# A nanobody against Q9C0Y8: side chains at the interface

The surface that this nanobody covered on its target, the protein with UniProt accession Q9C0Y8, was built from helices and neighbouring loops. It mixed aromatic and aliphatic side chains with charged groups, amides and accessible backbone.

Target sequence: MSASHPGILHEYTERLVAFELVGKSNVTLTSNVTRSLLLFVGGLGDGLLTVPYVQELVNPLDEIGWSIVQVQTQSSYIGWGTGSLKRDDEDLHKAVDYFLHIGGADFSTRKIVLMGHSTGSQNVLYYLTQSILPNYLIAGIAQAPVSDREAAYQFNGKEKTKELVDWVKAEYLDKGLGNDVLPRSKVENFFGEVPTSANRCIDLTDVRGNDDFFSSDLSADDFAKTFGNLKEISGSTAHSQLILLMSERDEFVSPSTDKAQLLNRFRESIRPTTSNSSLSGIIPGATHNVGPKSSPEALKWLINQLITALRSFIDQ

Starting nanobody: EVQLVESGGGLVQPGGSLRLSCAASGFTFSDYVMAWYRQAPGKGRELVAQISSNGETYYADSVKGRFTISRDNAKNTLYLQMNSLRPEDTAVYYCARGVFYLQRGEEYDYWGQGTLVTVSS

The target's helices contributed W80, much of the stretch from D148 to K160, L204 and T205. Its loops supplied, among others, L44, G45, E188 to G192, F252 and S254 to S256.

All structures and changes in binding were predicted by computation, and none was confirmed by measurement. Each design was made from the best one so far, called the template, and compared with it. Residues are numbered sequentially along each chain, not by an antibody scheme.

## 1. E106T

Provided E106T was present in CDR3, the nanobody's predicted hold on the target tightened greatly. The starting design could not be placed reliably, whereas this one settled onto the site. T106 only grazed target F155, so direct contact did not explain the gain; removing a negative charge may have helped the loop to seat. This design became the template.

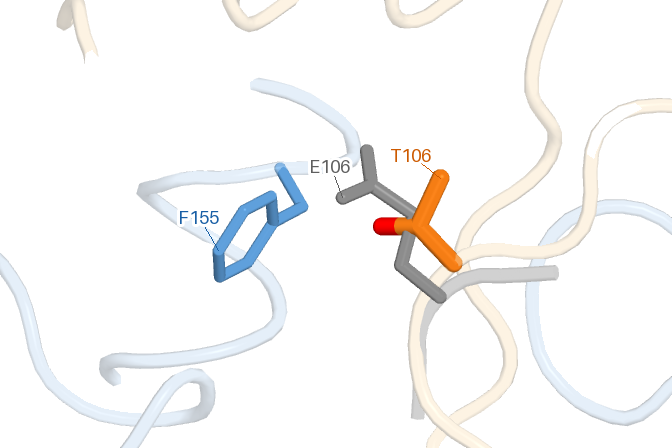
E106T beside target F155, with the old side chain in gray, the new one in orange and the target in blue. These views use one predicted model apiece and draw its polar contacts as dashes; the text follows the consensus of the predictions, so the two can differ.

## 2. Q50Y and L102I

With Q50Y in CDR2 and L102I in CDR3, affinity was expected to stay about level. Y50 rested against target F155, which glutamine had only brushed. I102 kept leucine's packing against target D148 and F191 and its backbone hydrogen bond to F190. Elsewhere, binder E56 gained contacts while S53 and N54 lost hydrogen bonds, perhaps an even exchange. Neither replacement was kept.

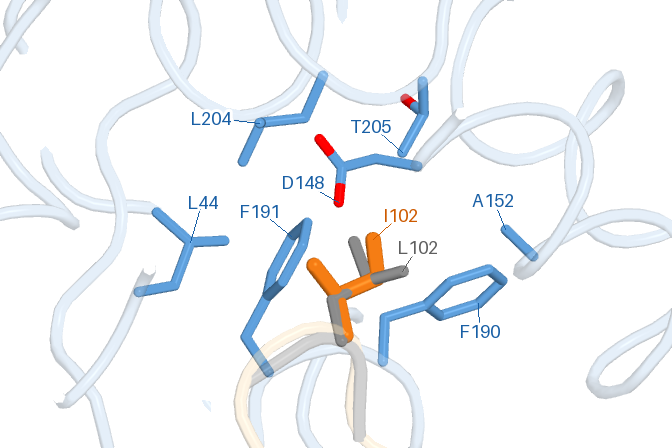
L102I among target residues including D148, F190, F191 and L204.

## 3. Q50M and V99N

The design carrying Q50M and V99N behaved in the model much like the template. Methionine, like glutamine, scarcely reached target F155. In CDR3, polar N99 gave up most of valine's contact with target N189, but binder Y101 now lay against that residue and may have compensated. The template stood.

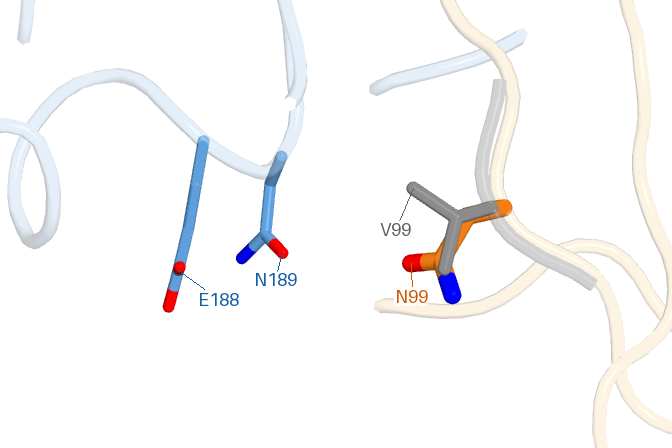
V99N beside target E188 and N189.

## 4. S30R and F100N

The design with S30R in CDR1 and F100N in CDR3, set against the template, was a far weaker predicted binder. S30 had only skimmed target K160, whereas F100 had nestled among target A151, F155, N156 and F252. Afterwards no reliable bound arrangement emerged. Either losing the ring or placing arginine near a lysine could have been responsible, and both replacements were dropped.

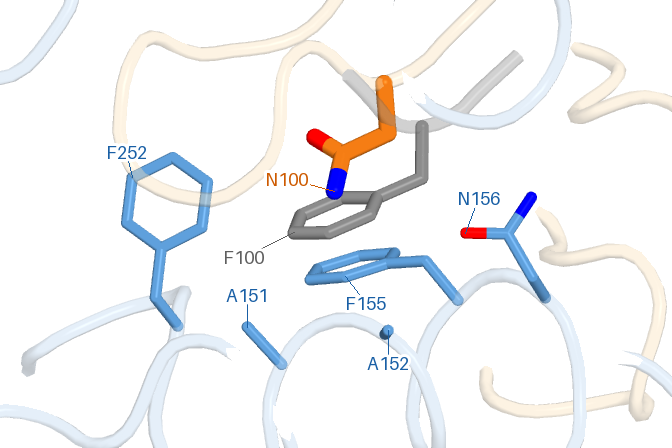
F100N with target A151, A152, F155, N156 and F252.

## 5. F100L

Computed binding after F100L alone was far weaker. The complex again became uncertain, although leucine preserved hydrophobic character. This suggested that the patch around target F155 and F252 needed the size or flat aromatic face of phenylalanine. F100 was retained.

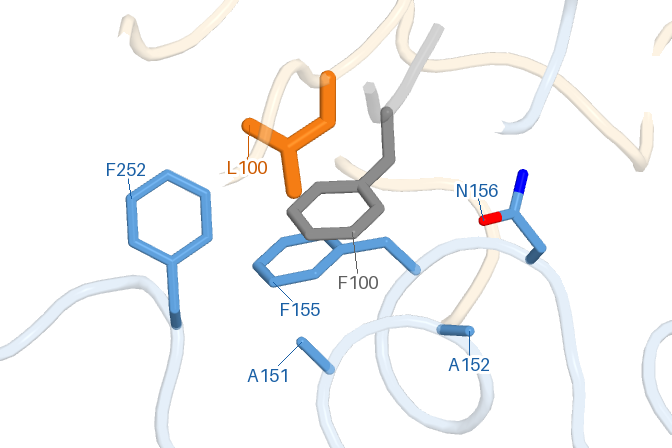
F100L with target A151, A152, F155, N156 and F252.

## 6. Q50W and N54G

The design with Q50W and N54G, both in CDR2, was predicted to bind more strongly. Where glutamine had made only glancing contact, the broad indole of W50 lay against target F155 and P255. G54 surrendered asparagine's packing on target Q154 and its hydrogen bond to the Y153 backbone, and merely brushed Q154 and G157. Added nonpolar contact or glycine's backbone freedom could have helped, but this design did not separate them. Both entered the template.

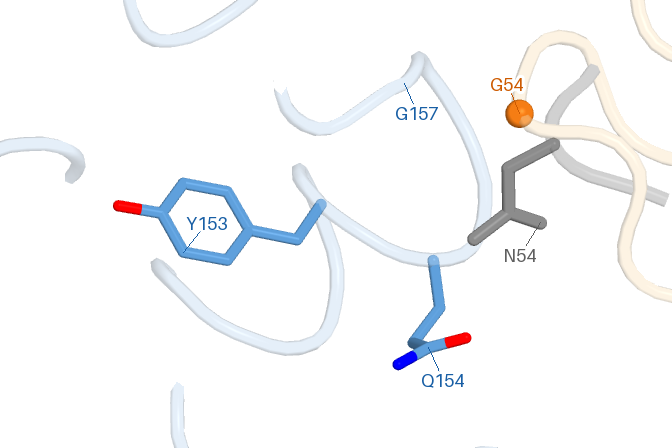
N54G near target Y153, Q154 and G157.

## 7. F100L alongside W50 and G54

When F100L was present in the new template, the modelled hold loosened sharply. Phenylalanine had still occupied the patch formed by target A151, F155, N156 and F252, and with leucine the nanobody had no dependable placement. The altered CDR2 apparently could not make up for the ring, and the replacement was discarded.

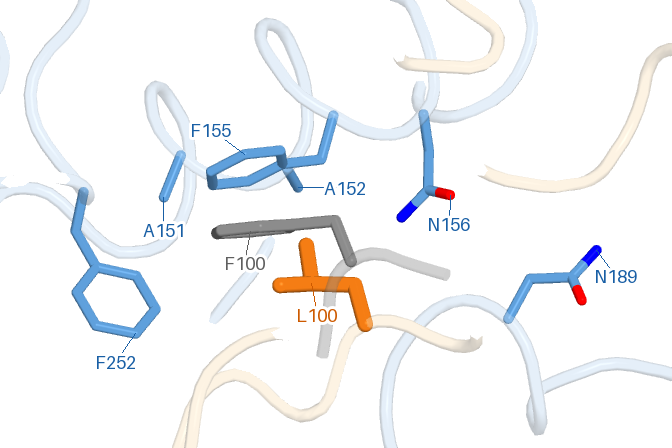
F100L among target residues including A151, F155, N189 and F252.

## 8. Y101A

In the case of Y101A, in CDR3, predicted affinity hardly moved. Tyrosine had leaned on target G192, while alanine met F191 instead. Binder D31 and Y32 gained hydrogen bonds to target N189 and E188, but binder W50 and Y58 left target P255, and binder Q103 left F191. The tyrosine ring thus seemed dispensable, though the template did not change.

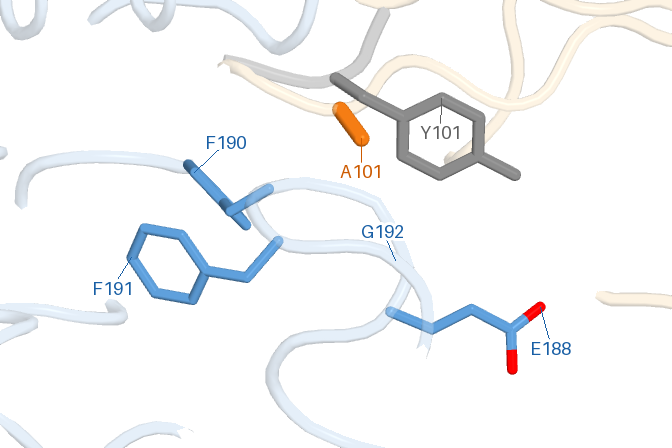
Y101A beside target E188, F190, F191 and G192.

## 9. Y101K

Design Y101K behaved as a roughly equivalent binder in the prediction. Lysine lay against target G192 as tyrosine had, plausibly through its methylene groups. Binder W50 exchanged target P255 for Q154, and binder L102 reached target L204, while the hydrogen bond from binder E56 to target S254 disappeared. A positive charge brought no evident advantage and was not kept.

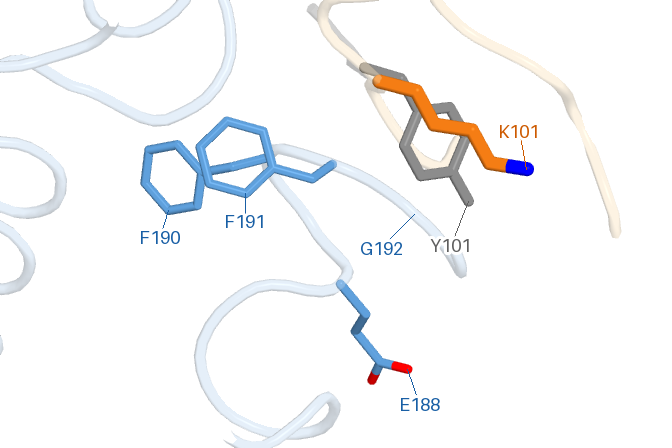
Y101K beside target E188, F190, F191 and G192.

## 10. F100R

Compared with the template, the F100R design was a much weaker binder by computation. The fit of phenylalanine against target A151, F155, N156 and F252 gave way to an arrangement too uncertain to interpret. Arginine offered bulk and a planar end group, but its charge was probably costly to bury in this largely nonpolar patch. F100 stayed.

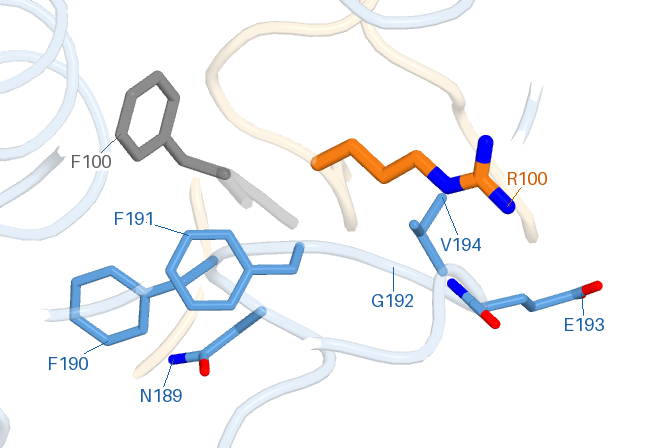
F100R, with the old binder laid onto the new pose, near target N189 to V194.

## 11. Y101S

Predicted binding after Y101S was stronger. Serine met target F191 in place of G192, but alanine had done so without benefit, so that shift was an insufficient explanation. Here binder Q103 also gained packing against target G45 and a hydrogen bond to W80. The small polar residue may have let CDR3 position Q103 better, outweighing lost contacts with target P255 and N156. Y101S joined the template.

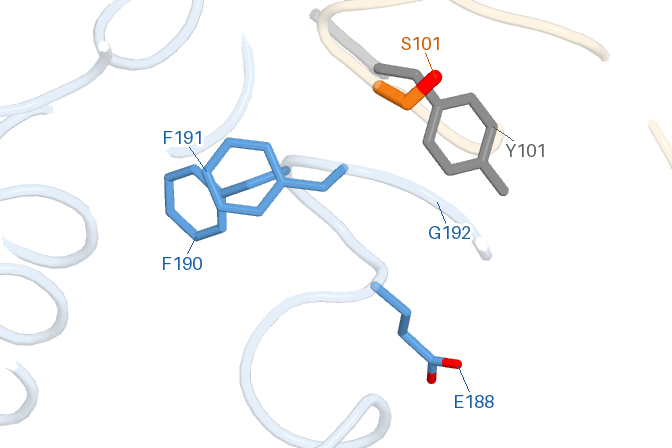
Y101S beside target E188, F190, F191 and G192.

## 12. W50N

The W50N design was expected to bind less strongly. Tryptophan had covered target Q154 and F155, whereas the short, polar asparagine made no lasting contact. The hydrogen bond from binder E56 to target S254 also vanished, but designs 3 and 9 had tolerated that loss. The missing indole was therefore the likelier cause, and W50 was retained.

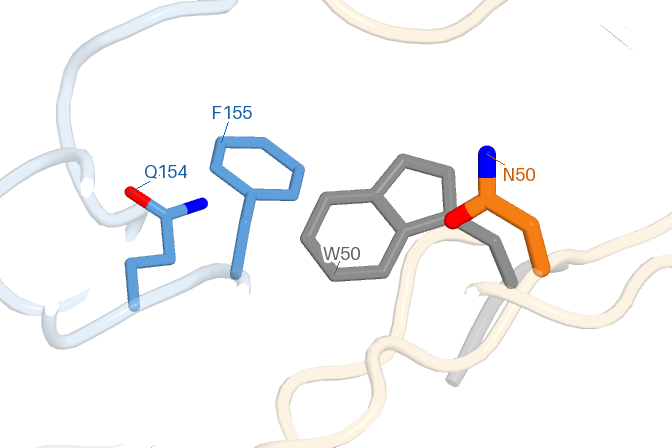
W50N beside target Q154 and F155.

## 13. L102Y

With L102Y present, the computed hold remained about the same. Tyrosine preserved leucine's contacts with target D148, F191 and L204 and the backbone bond to F190. It added packing against A152 and F190 and a hydrogen bond to T205, and CDR1 gained hydrogen bonds too. However, binder Q103 lost its contact with target G45 and its bond to W80, which may have cancelled these gains. The template kept leucine.

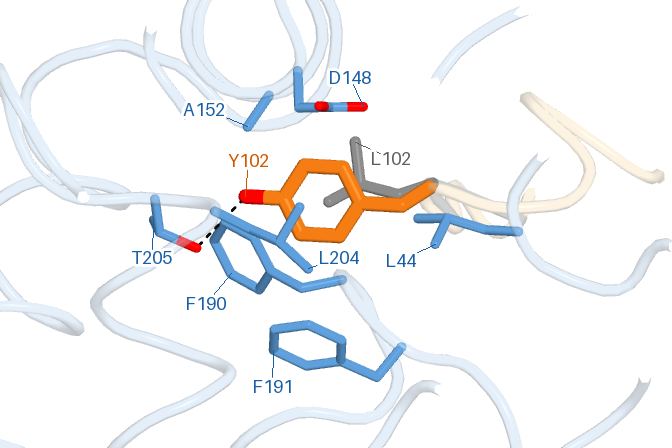
L102Y among target residues including D148, A152, F190, F191 and T205.

## 14. L102F and Q103G

With L102F and Q103G together, affinity was predicted to decrease. F102 kept the backbone bond to target F190 and, although it left L204, spread across a wider surface that included L44, W80 and T205. Glycine lost glutamine's packing and hydrogen bond at target W80 and only grazed L44 and G45. Since an aromatic residue had been tolerated at position 102, losing Q103 was the more plausible cause, though it was not tested alone. Neither replacement was carried forward.

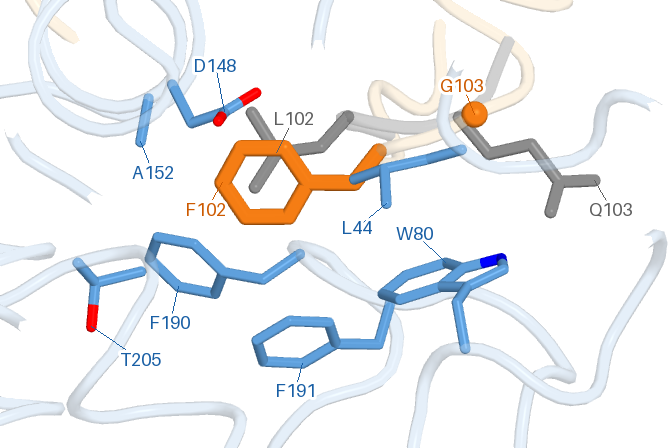
L102F and Q103G among target residues including L44, W80, F190 and F191.

## What the target favored

The best design was design 11, which carried Q50W, N54G, Y101S and E106T. It had a confidently modelled interface and far better predicted binding than the start.

Final sequence: EVQLVESGGGLVQPGGSLRLSCAASGFTFSDYVMAWYRQAPGKGRELVAWISSGGETYYADSVKGRFTISRDNAKNTLYLQMNSLRPEDTAVYYCARGVFSLQRGTEYDYWGQGTLVTVSS

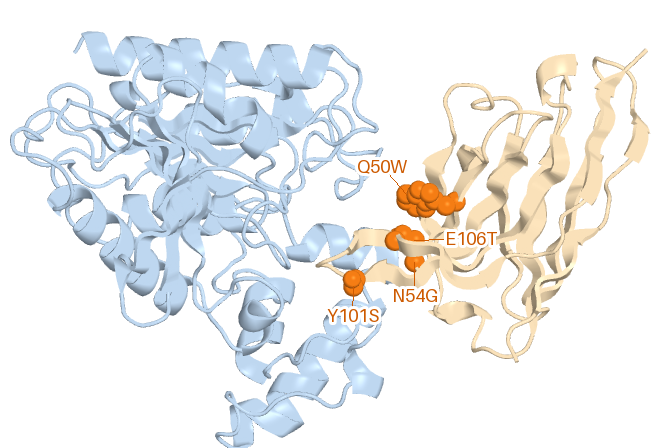
The final complex, with the target in pale blue, the binder in pale orange and the side chains that differ from the start as orange spheres.

The predictions favored an interface centred on CDR3, with phenylalanine at binder position 100 against target A151, F155 and F252. Serine did best at 101, beside target F191. Leucine sufficed at 102, where tyrosine was also tolerated and every residue tried kept the backbone bond to target F190. Glutamine at 103 reached target L44 and G45 and hydrogen-bonded to W80. At 106, threonine was strongly preferred to glutamate despite making little contact.

In CDR2, the predictions favored tryptophan at 50 over target Q154 and F155, accompanied by a glycine at 54 whose own contribution was never isolated. Polar contacts completed the site: binder S52 and S53 bonded to the backbone of target Q154 and F155, binder E56 bonded to target S254, and binder S30 and D31 held target K160 through a backbone hydrogen bond and a salt bridge.

The predictions argued against giving up the ring at 100, placing a short polar residue at 50 and, less certainly, removing the side chain at 103. Extra bulk at 102 brought no net gain when contacts at 103 were lost along with it.